# Designing a helical minibinder against a Pseudomonas phage tail protein

The binder covers a face of this Pseudomonas phage tail protein made of β-strands and their neighbouring loops, where aromatic and aliphatic patches alternate with charged side chains. The binder has 84 residues in three helices, with the first two supplying most of the interface.

Target: MARAALNIVGKTGEKYFMDSMGGTDVDCYRKEVGVYCVTGSQGMVPYPPEDVGWGYTLHPSESRAEVETYFQDGLLTIYVTMRGAPYDLKTIITLHILVPDLPASQNPPIVSTTSAGDPQPLGDTAES

Starting binder: DIEELLRRRRMFRFLFNVAFNQYRFMIRQKREEGEPIDKEEIIRDASSYLRSMLLFEGEFTGDREFLERAEEAVEFFRERARRQ

The two are predicted to dock like this:
Amino acid sequence: MARAALNIVGKTGEKYFMDSMGGTDVDCYRKEVGVYCVTGSQGMVPYPPEDVGWGYTLHPSESRAEVETYFQDGLLTIYVTMRGAPYDLKTIITLHILVPDLPASQNPPIVSTTSAGDPQPLGDTAES
Amino acid sequence: DIEELLRRRRMFRFLFNVAFNQYRFMIRQKREEGEPIDKEEIIRDASSYLRSMLLFEGEFTGDREFLERAEEAVEFFRERARRQ
């Protein structure tokens, strides 16, 4: 399994940015107030150390929101509440997730992979 | 230097890009909503997130390069974000 990161726009549930060291067939949507769903992942990164929970990050302006995650049958569901009520994030949530490895057919992209996301603040990897 | 590091270490570049896209999102959202943009605050928030990710990665994996190069990467991040 490979690491990936996915940004979900809180207001719409749309994908803003994704970078992946493996598969890229990942989508997300807002199911209802305070509920975001992700398809194509193999779940949240499973190893924060037991005493450090880390697989999602809220923007600091919304750090008081509470987040619970649930994964079953290839569907990752993110539940967001504020003081016990379902709450749409106003900014963004970043998820660190696991995705399938790439097939062995090897396309070791020159990770110039400008296709990996809109911005490429450092564009340079092996652009020969 | 940091540009060489980002070419050589895919995970470093991965984490850098995650943080930088948080910065870009917040700038875009503030503009779209017509809100005042405190660029320094947004850079501070995103660079703090980068630092946290790098330190966590280094501690969790035992790869000391993440710990040793974190502040240098954060400084480079701020300089690059400031130019945007």

Every structure and binding effect described here is computed, not measured. Each variant is compared with the template, meaning the best design so far, and all edits are to the binder. Edits come in groups, so explanations for any single one are inferences.

## Helix 1 and the edges of the site

Variant 1 combines R7I, F16Q and R24E, and predicted affinity decreases sharply. Binder Phe16 and Arg24 originally lie against target Pro121 and Pro119. Both contacts go, the binder shifts, and its Arg10 loses a salt bridge to target Asp19. Position 7 has no steady contact either way.

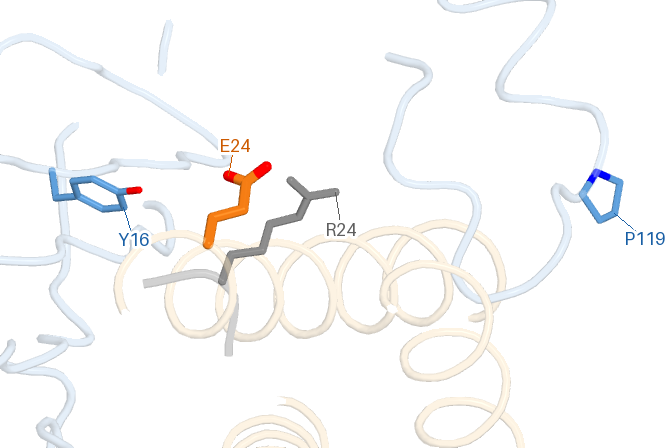
R24E near target Tyr16 and Pro119, with the old side chain gray, the new one orange and target residues blue. Each close-up shows one of several predicted models, with close polar atoms joined by dashes; only those that persist from model to model count as bonds in the text.

With L15Y, N21L and D45Y, variant 2 is far less likely to bind, by the model. No reliable binding geometry emerges. In the template, binder Asn21 meets target Phe17, Asp45 meets target Pro60, and Leu15 only grazes the surface. The bulkier replacements may crowd the interface.

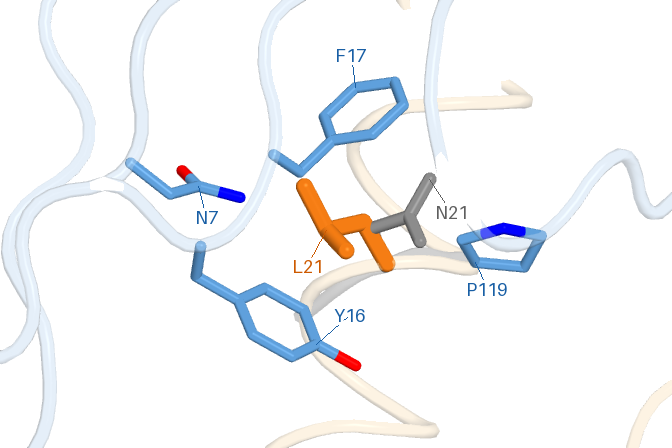
N21L laid onto the template's pose, near target Asn7, Tyr16, Phe17 and Pro119.

Variant 3 carries R24L, M53V and E57L and is a much poorer predicted binder. Binder Val53 still touches target Trp54, but Leu24 gives up target Pro119. Leu57 rests against target Val52 and cannot replace the salt bridge between binder Glu57 and target Arg3, a plausible cost.

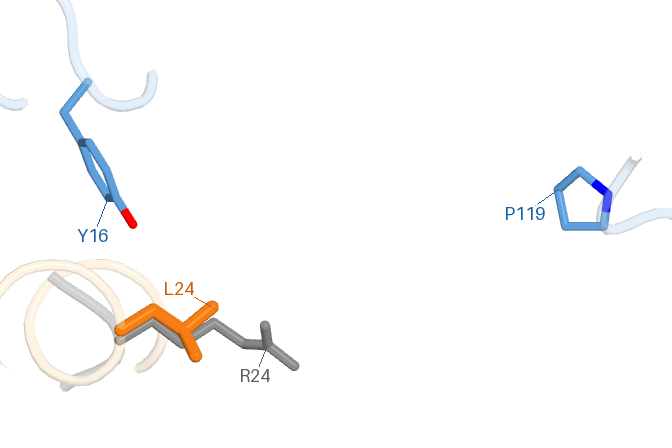
R24L with target Tyr16 and Pro119.

## Helix 2 and the target's proline-rich loop

L6T, F20I and F56I, in variant 4, are predicted to be neutral. Binder positions 6 and 20 let go of target Leu122 and Pro121. Ile56 touches target Tyr47 and Trp54, whereas Phe56 spans target Pro48, Pro49, Val52 and Trp54. The Arg10 salt bridge also goes, so these contacts appear dispensable or compensated.

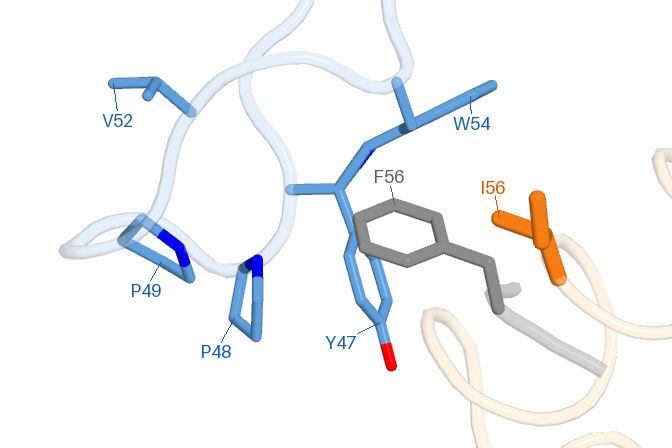
F56I beside target Tyr47, Pro48, Pro49, Val52 and Trp54.

Variant 5 brings N21A, D45Q and F56A, and predicted affinity increases. Binder Ala21 keeps the contact with target Phe17 without placing a polar amide against its ring. Gln45 stays by target Pro60 and adds a hydrogen bond to target His59, while binder Asn17 gains one to target Asp19. Ala56 scarcely reaches the loop, again suggesting that no ring is needed there. This becomes the template.

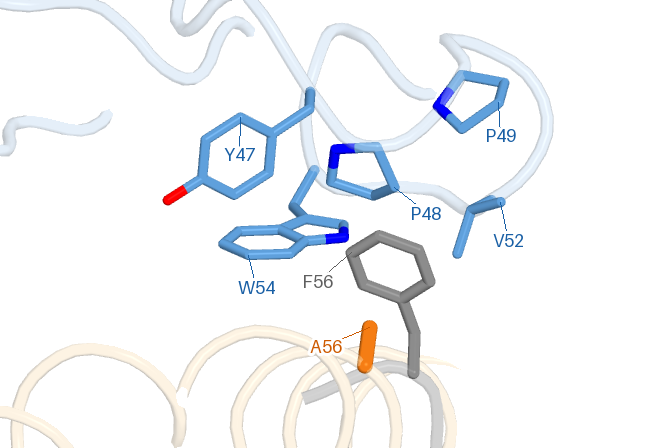
F56A beside target Tyr47, Pro48, Pro49, Val52 and Trp54.

## The strand face around target Asp19 and Tyr16

In variant 6, R10H, F20R and Y49L are predicted to be highly damaging. Binder His10 still touches target Met21 but loses arginine's salt bridge to target Asp19 and hydrogen bond to the target Ser20 backbone. Leu49 lacks the hydroxyl for tyrosine's hydrogen bonds to target Thr57 and His96. Position 20 contributes little contact before or after.

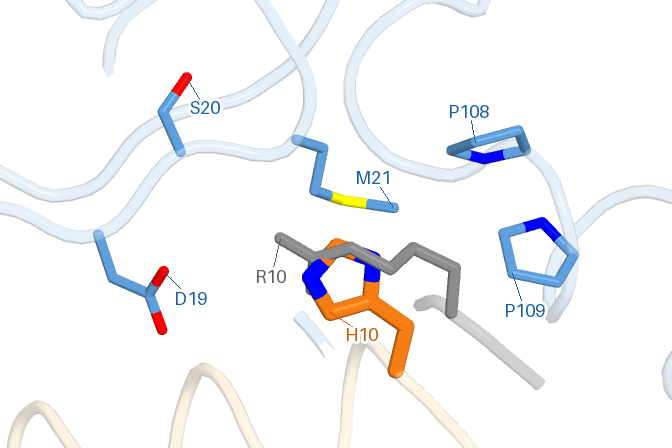
R10H with target Asp19, Ser20, Met21, Pro108 and Pro109.

F14Y, F16N and N17Q make variant 7 a far poorer predicted binder, with no dependable placement. Binder Phe14 sits on target Ala4, Ala5, Asp19 and Met21, where an added hydroxyl may not fit. The other edits could disturb the template's contacts with target Leu122 and the hydrogen bond to target Asp19.

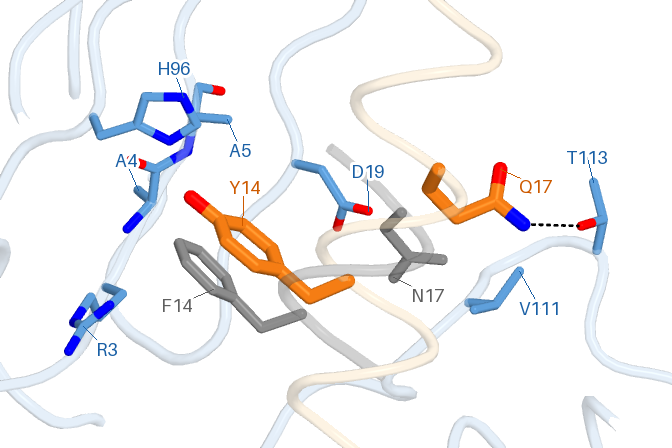
F14Y and N17Q near target Arg3, Ala4, Ala5, Asp19 and His96.

Variant 8, with L6M, F16Y and F20Y, is less likely to bind, by the model. None of the new side chains holds a steady contact, and position 16 leaves target Leu122. As the binder shifts, its Arg10 and Asn17 lose their bonds to target Asp19, so the cost may be indirect.

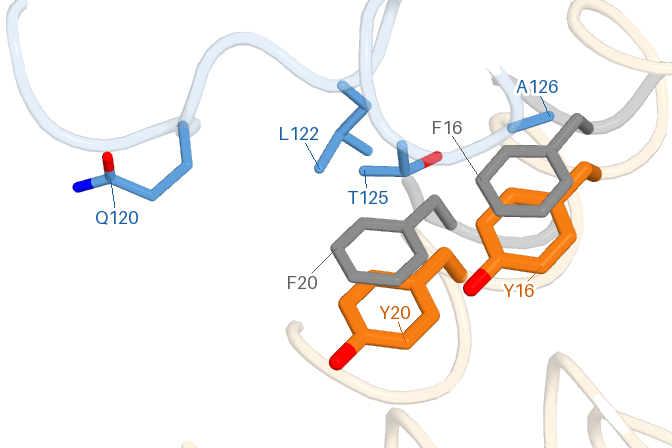
F16Y and F20Y near target Gln120, Leu122, Thr125 and Ala126.

Predicted affinity decreases steeply for variant 9, which has R13V, F25Q and R31S. The model cannot place it convincingly. Neither original arginine steadily touches the target, but binder Phe25 fills a largely hydrophobic patch of target Val9, Tyr16, Thr91 and Ile92. Polar glutamine there is the likeliest problem.

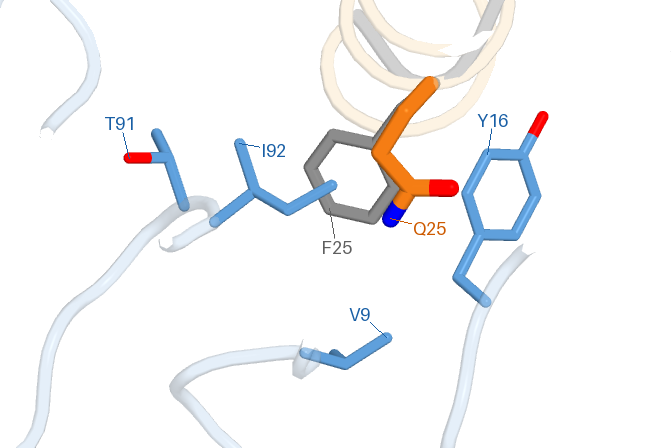
F25Q laid onto the template's pose, among target Val9, Tyr16, Thr91 and Ile92.

Variant 10 introduces A21E, Q29L and A56K, together predicted to be strongly deleterious. Binder Glu21 gains a hydrogen bond to target Tyr16 but puts a charge beside target Phe17. Leu29 cannot make glutamine's hydrogen bond to the target Lys90 backbone. Lys56 reaches target Trp54, evidently without offsetting the losses.

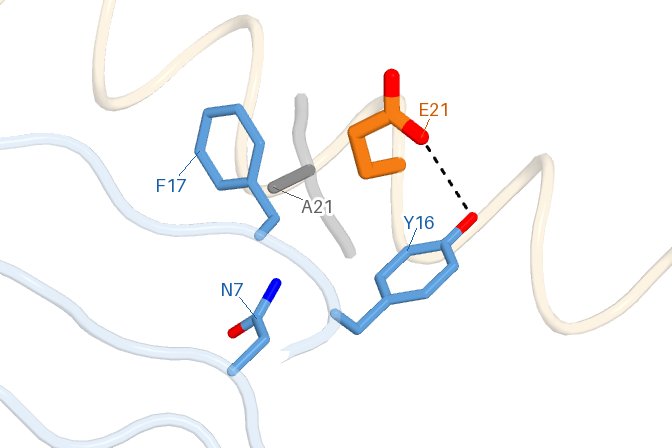
A21E with target Asn7, Tyr16 and Phe17.

## Around target Arg3, Met21 and Trp54

F14L, F16Q and R24M are predicted to be tolerated in variant 11, with no clear gain. Binder Leu14 keeps target Asp19 and Met21 but leaves Ala4 and Ala5, while binder Val18 picks up target Phe17 and Thr94. Gln16 and Met24 give up target Leu122 and Pro119. F16Q also occurs in variant 1, so it is not invariably harmful.

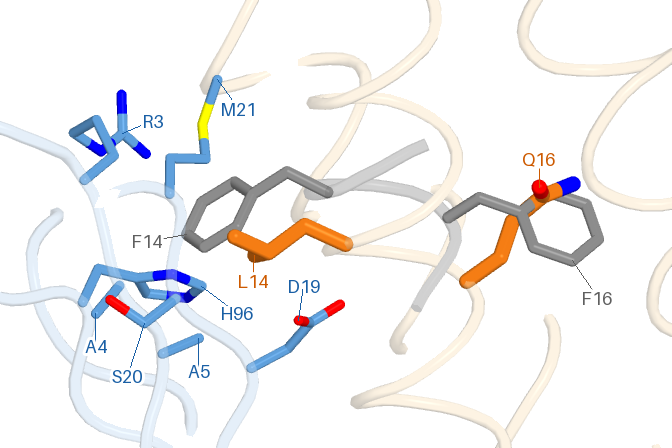
F14L and F16Q, with target Arg3, Ala4, Ala5, Asp19 and Met21.

Variant 12, made of R28Y, E57N and Q84R, is much less likely to bind, by the model. Binder Asn57 reduces the salt bridge with target Arg3 to a hydrogen bond, echoing the loss of charge in variant 3. Tyr28 also drops arginine's contact with target Tyr16, and position 84 loses only a glancing touch.

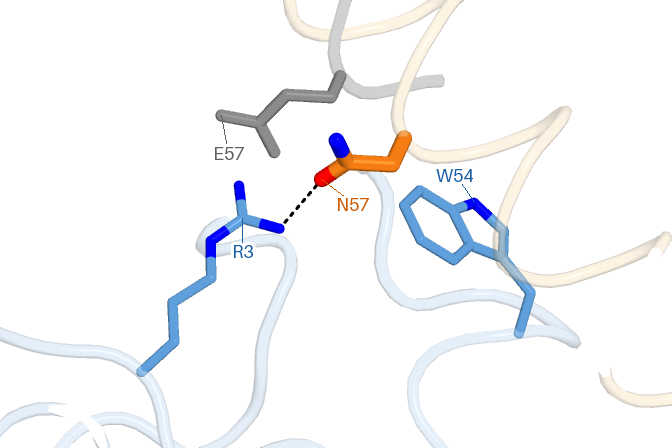
E57N with target Arg3 and Trp54.

With F14M, A56R and F60R, variant 13 is a better predicted binder. Binder Met14 retains phenylalanine's partners and adds target Arg3 and Ser20, perhaps because a flexible chain follows the surface more closely. Arg56 lies against target Trp54, and Arg60 against target Val45, Tyr47 and Trp54. Arginine generally suits aromatic faces, although Arg60 also nears the like-charged target Arg3. In the shifted pose, binder Arg9 forms a salt bridge with target Glu127. These edits carry forward in the new template.

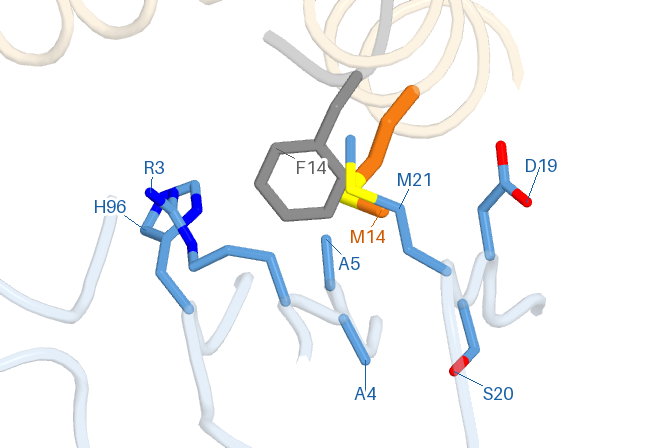
F14M among target Arg3, Ala4, Ala5, Asp19, Ser20 and Met21.

## The charged rim and the strands beside it

Variant 14 has R9E, E59D and R80M, and predicted affinity is essentially unchanged. Binder positions 59 and 80 make no steady contact before or after. Glu9 loses the salt bridge to target Glu127, suggesting that this pairing adds little.

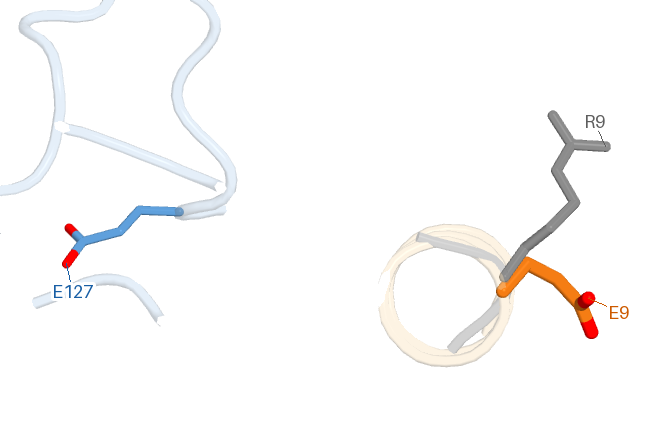
R9E with target Glu127.

M11L, R56N and R60V, in variant 15, are predicted to be neutral. Binder Leu11 keeps target Arg3 but leaves Met21. Asn56 still meets target Trp54, and Val60 touches target Tyr47 and Trp54 without the nearby charge repulsion. The loop therefore does not seem to require arginine.

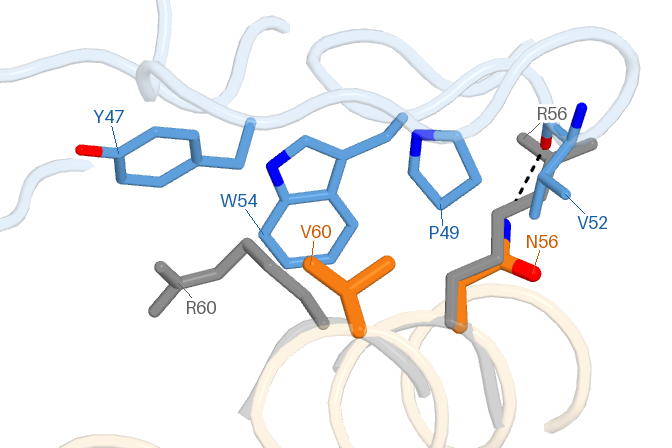
R60V and R56N near target Tyr47, Pro49, Val52 and Trp54, with the old binder laid onto the new pose.

For variant 16, E33P, M53I and R80G are predicted to be severely damaging. Binder Pro33 loses a salt bridge to target Lys11, and Ile53 loses methionine's contacts with target Thr57 and His96. Binder Tyr49 also gives up hydrogen bonds to the target backbone. Proline and glycine may additionally destabilize their helices.

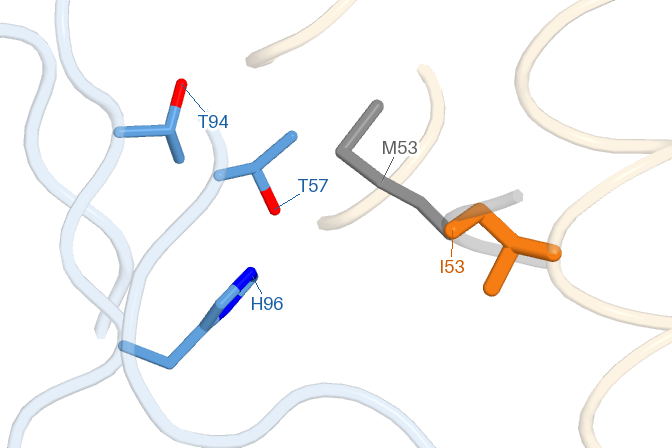
M53I with target Thr57, Thr94 and His96.

Variant 17 combines R9Y, M14E and F25I and is a much poorer predicted binder. No trustworthy pose is found. In the template's geometry, binder Glu14 would bring a negative charge next to target Asp19, and Ile25 would probably cover less of the patch by target Val9 and Ile92. Tyr9 also cannot form the salt bridge to target Glu127.

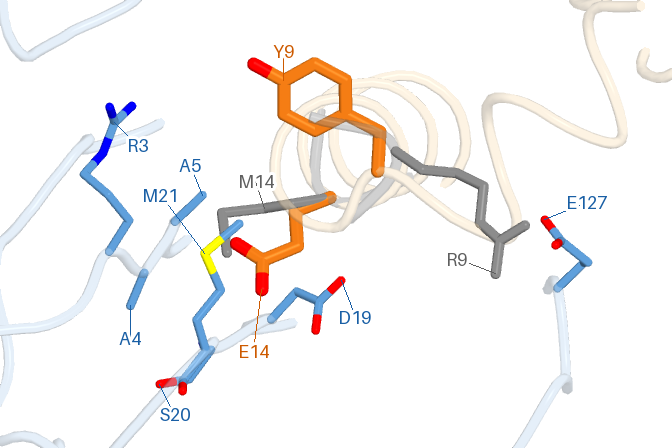
M14E and R9Y laid onto the template's pose, near target Arg3, Ala5, Asp19, Met21 and Glu127.

With R9D, Q22H and E57I, predicted affinity decreases greatly in variant 18. Binder His22 keeps target His59 and adds target Ile92. Asp9 loses target Glu127, as the tolerated Glu9 does. Suspicion falls more on Ile57, which trades the salt bridge to target Arg3 for contact with target Trp54.

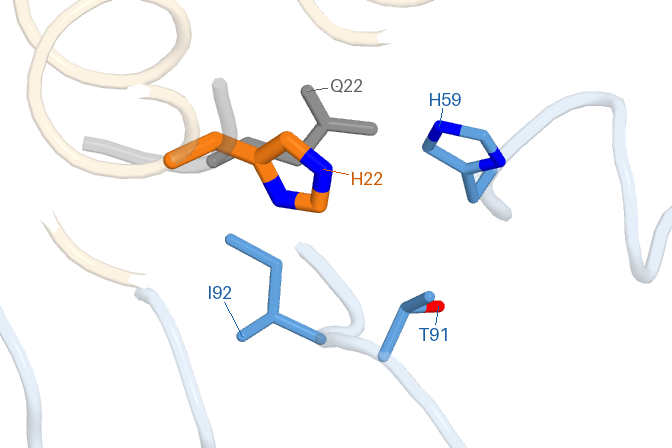
Q22H with target His59, Thr91 and Ile92.

Variant 19, carrying R9L, A21L and Q45S, is far less likely to bind, by the model. Binder Leu9 leaves target Glu127, and Ser45 hardly reaches target His59. Leu21 adds contact with target Pro121, yet binder Asn17 loses its hydrogen bond to target Asp19 and binder Arg28 leaves target Tyr16. Extra bulk at position 21 may disturb how the helix sits, consistent with variants 2 and 10.

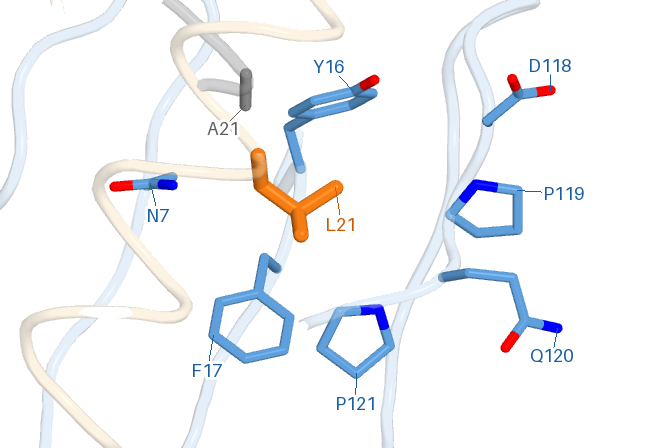
A21L near target Asn7, Tyr16, Phe17, Pro119 and Pro121.

## What the surface asks of a binder

The best design overall is variant 13, which differs from the start by F14M, N21A, D45Q, F56R and F60R. It is a much better predicted binder than the starting design, and its interface is modelled with confidence.

Final binder: DIEELLRRRRMFRMLFNVAFAQYRFMIRQKREEGEPIDKEEIIRQASSYLRSMLLREGERTGDREFLERAEEAVEFFRERARRQ

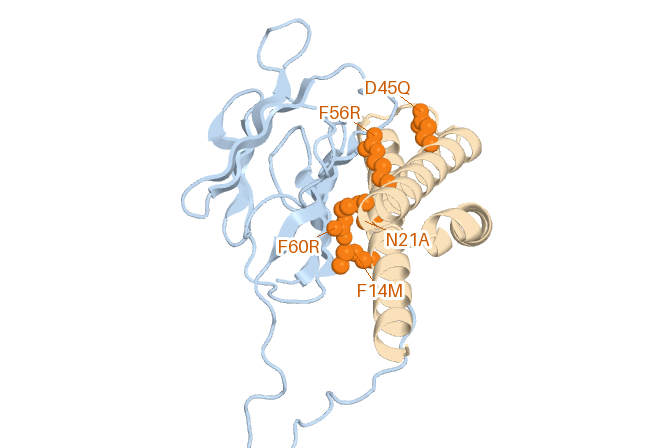
The final complex, with the target pale blue, the binder pale orange and side chains that differ from the start as orange spheres.

Along binder helix 1, the predictions favor a nonpolar side chain at position 14, with methionine in the best design, over target Ala4, Ala5 and Met21. They also favor a small alanine at 21 against target Phe17, and phenylalanine at 25 on the patch by target Val9, Tyr16 and Ile92. Binder Arg10 and Asn17 supply polar partners for target Asp19, while binder Gln29 and Glu33 engage the target's Lys90 backbone and Lys11.

On binder helix 2, the favored residues are Gln45 beside target His59, Tyr49 hydrogen bonding around target Thr57 and Thr94, Met53 reaching target His96, and Glu57 paired with target Arg3. Binder positions 56 and 60 accept varied side chains, and the salt bridge from position 9 appears optional.

The predictions argue against removing the charge at binder position 57, placing leucine or glutamate at 21, using tyrosine or glutamate at 14, replacing Phe25, or putting β-branched residues at 53. Each of these recurring patterns comes from grouped edits, so no single substitution's effect is established.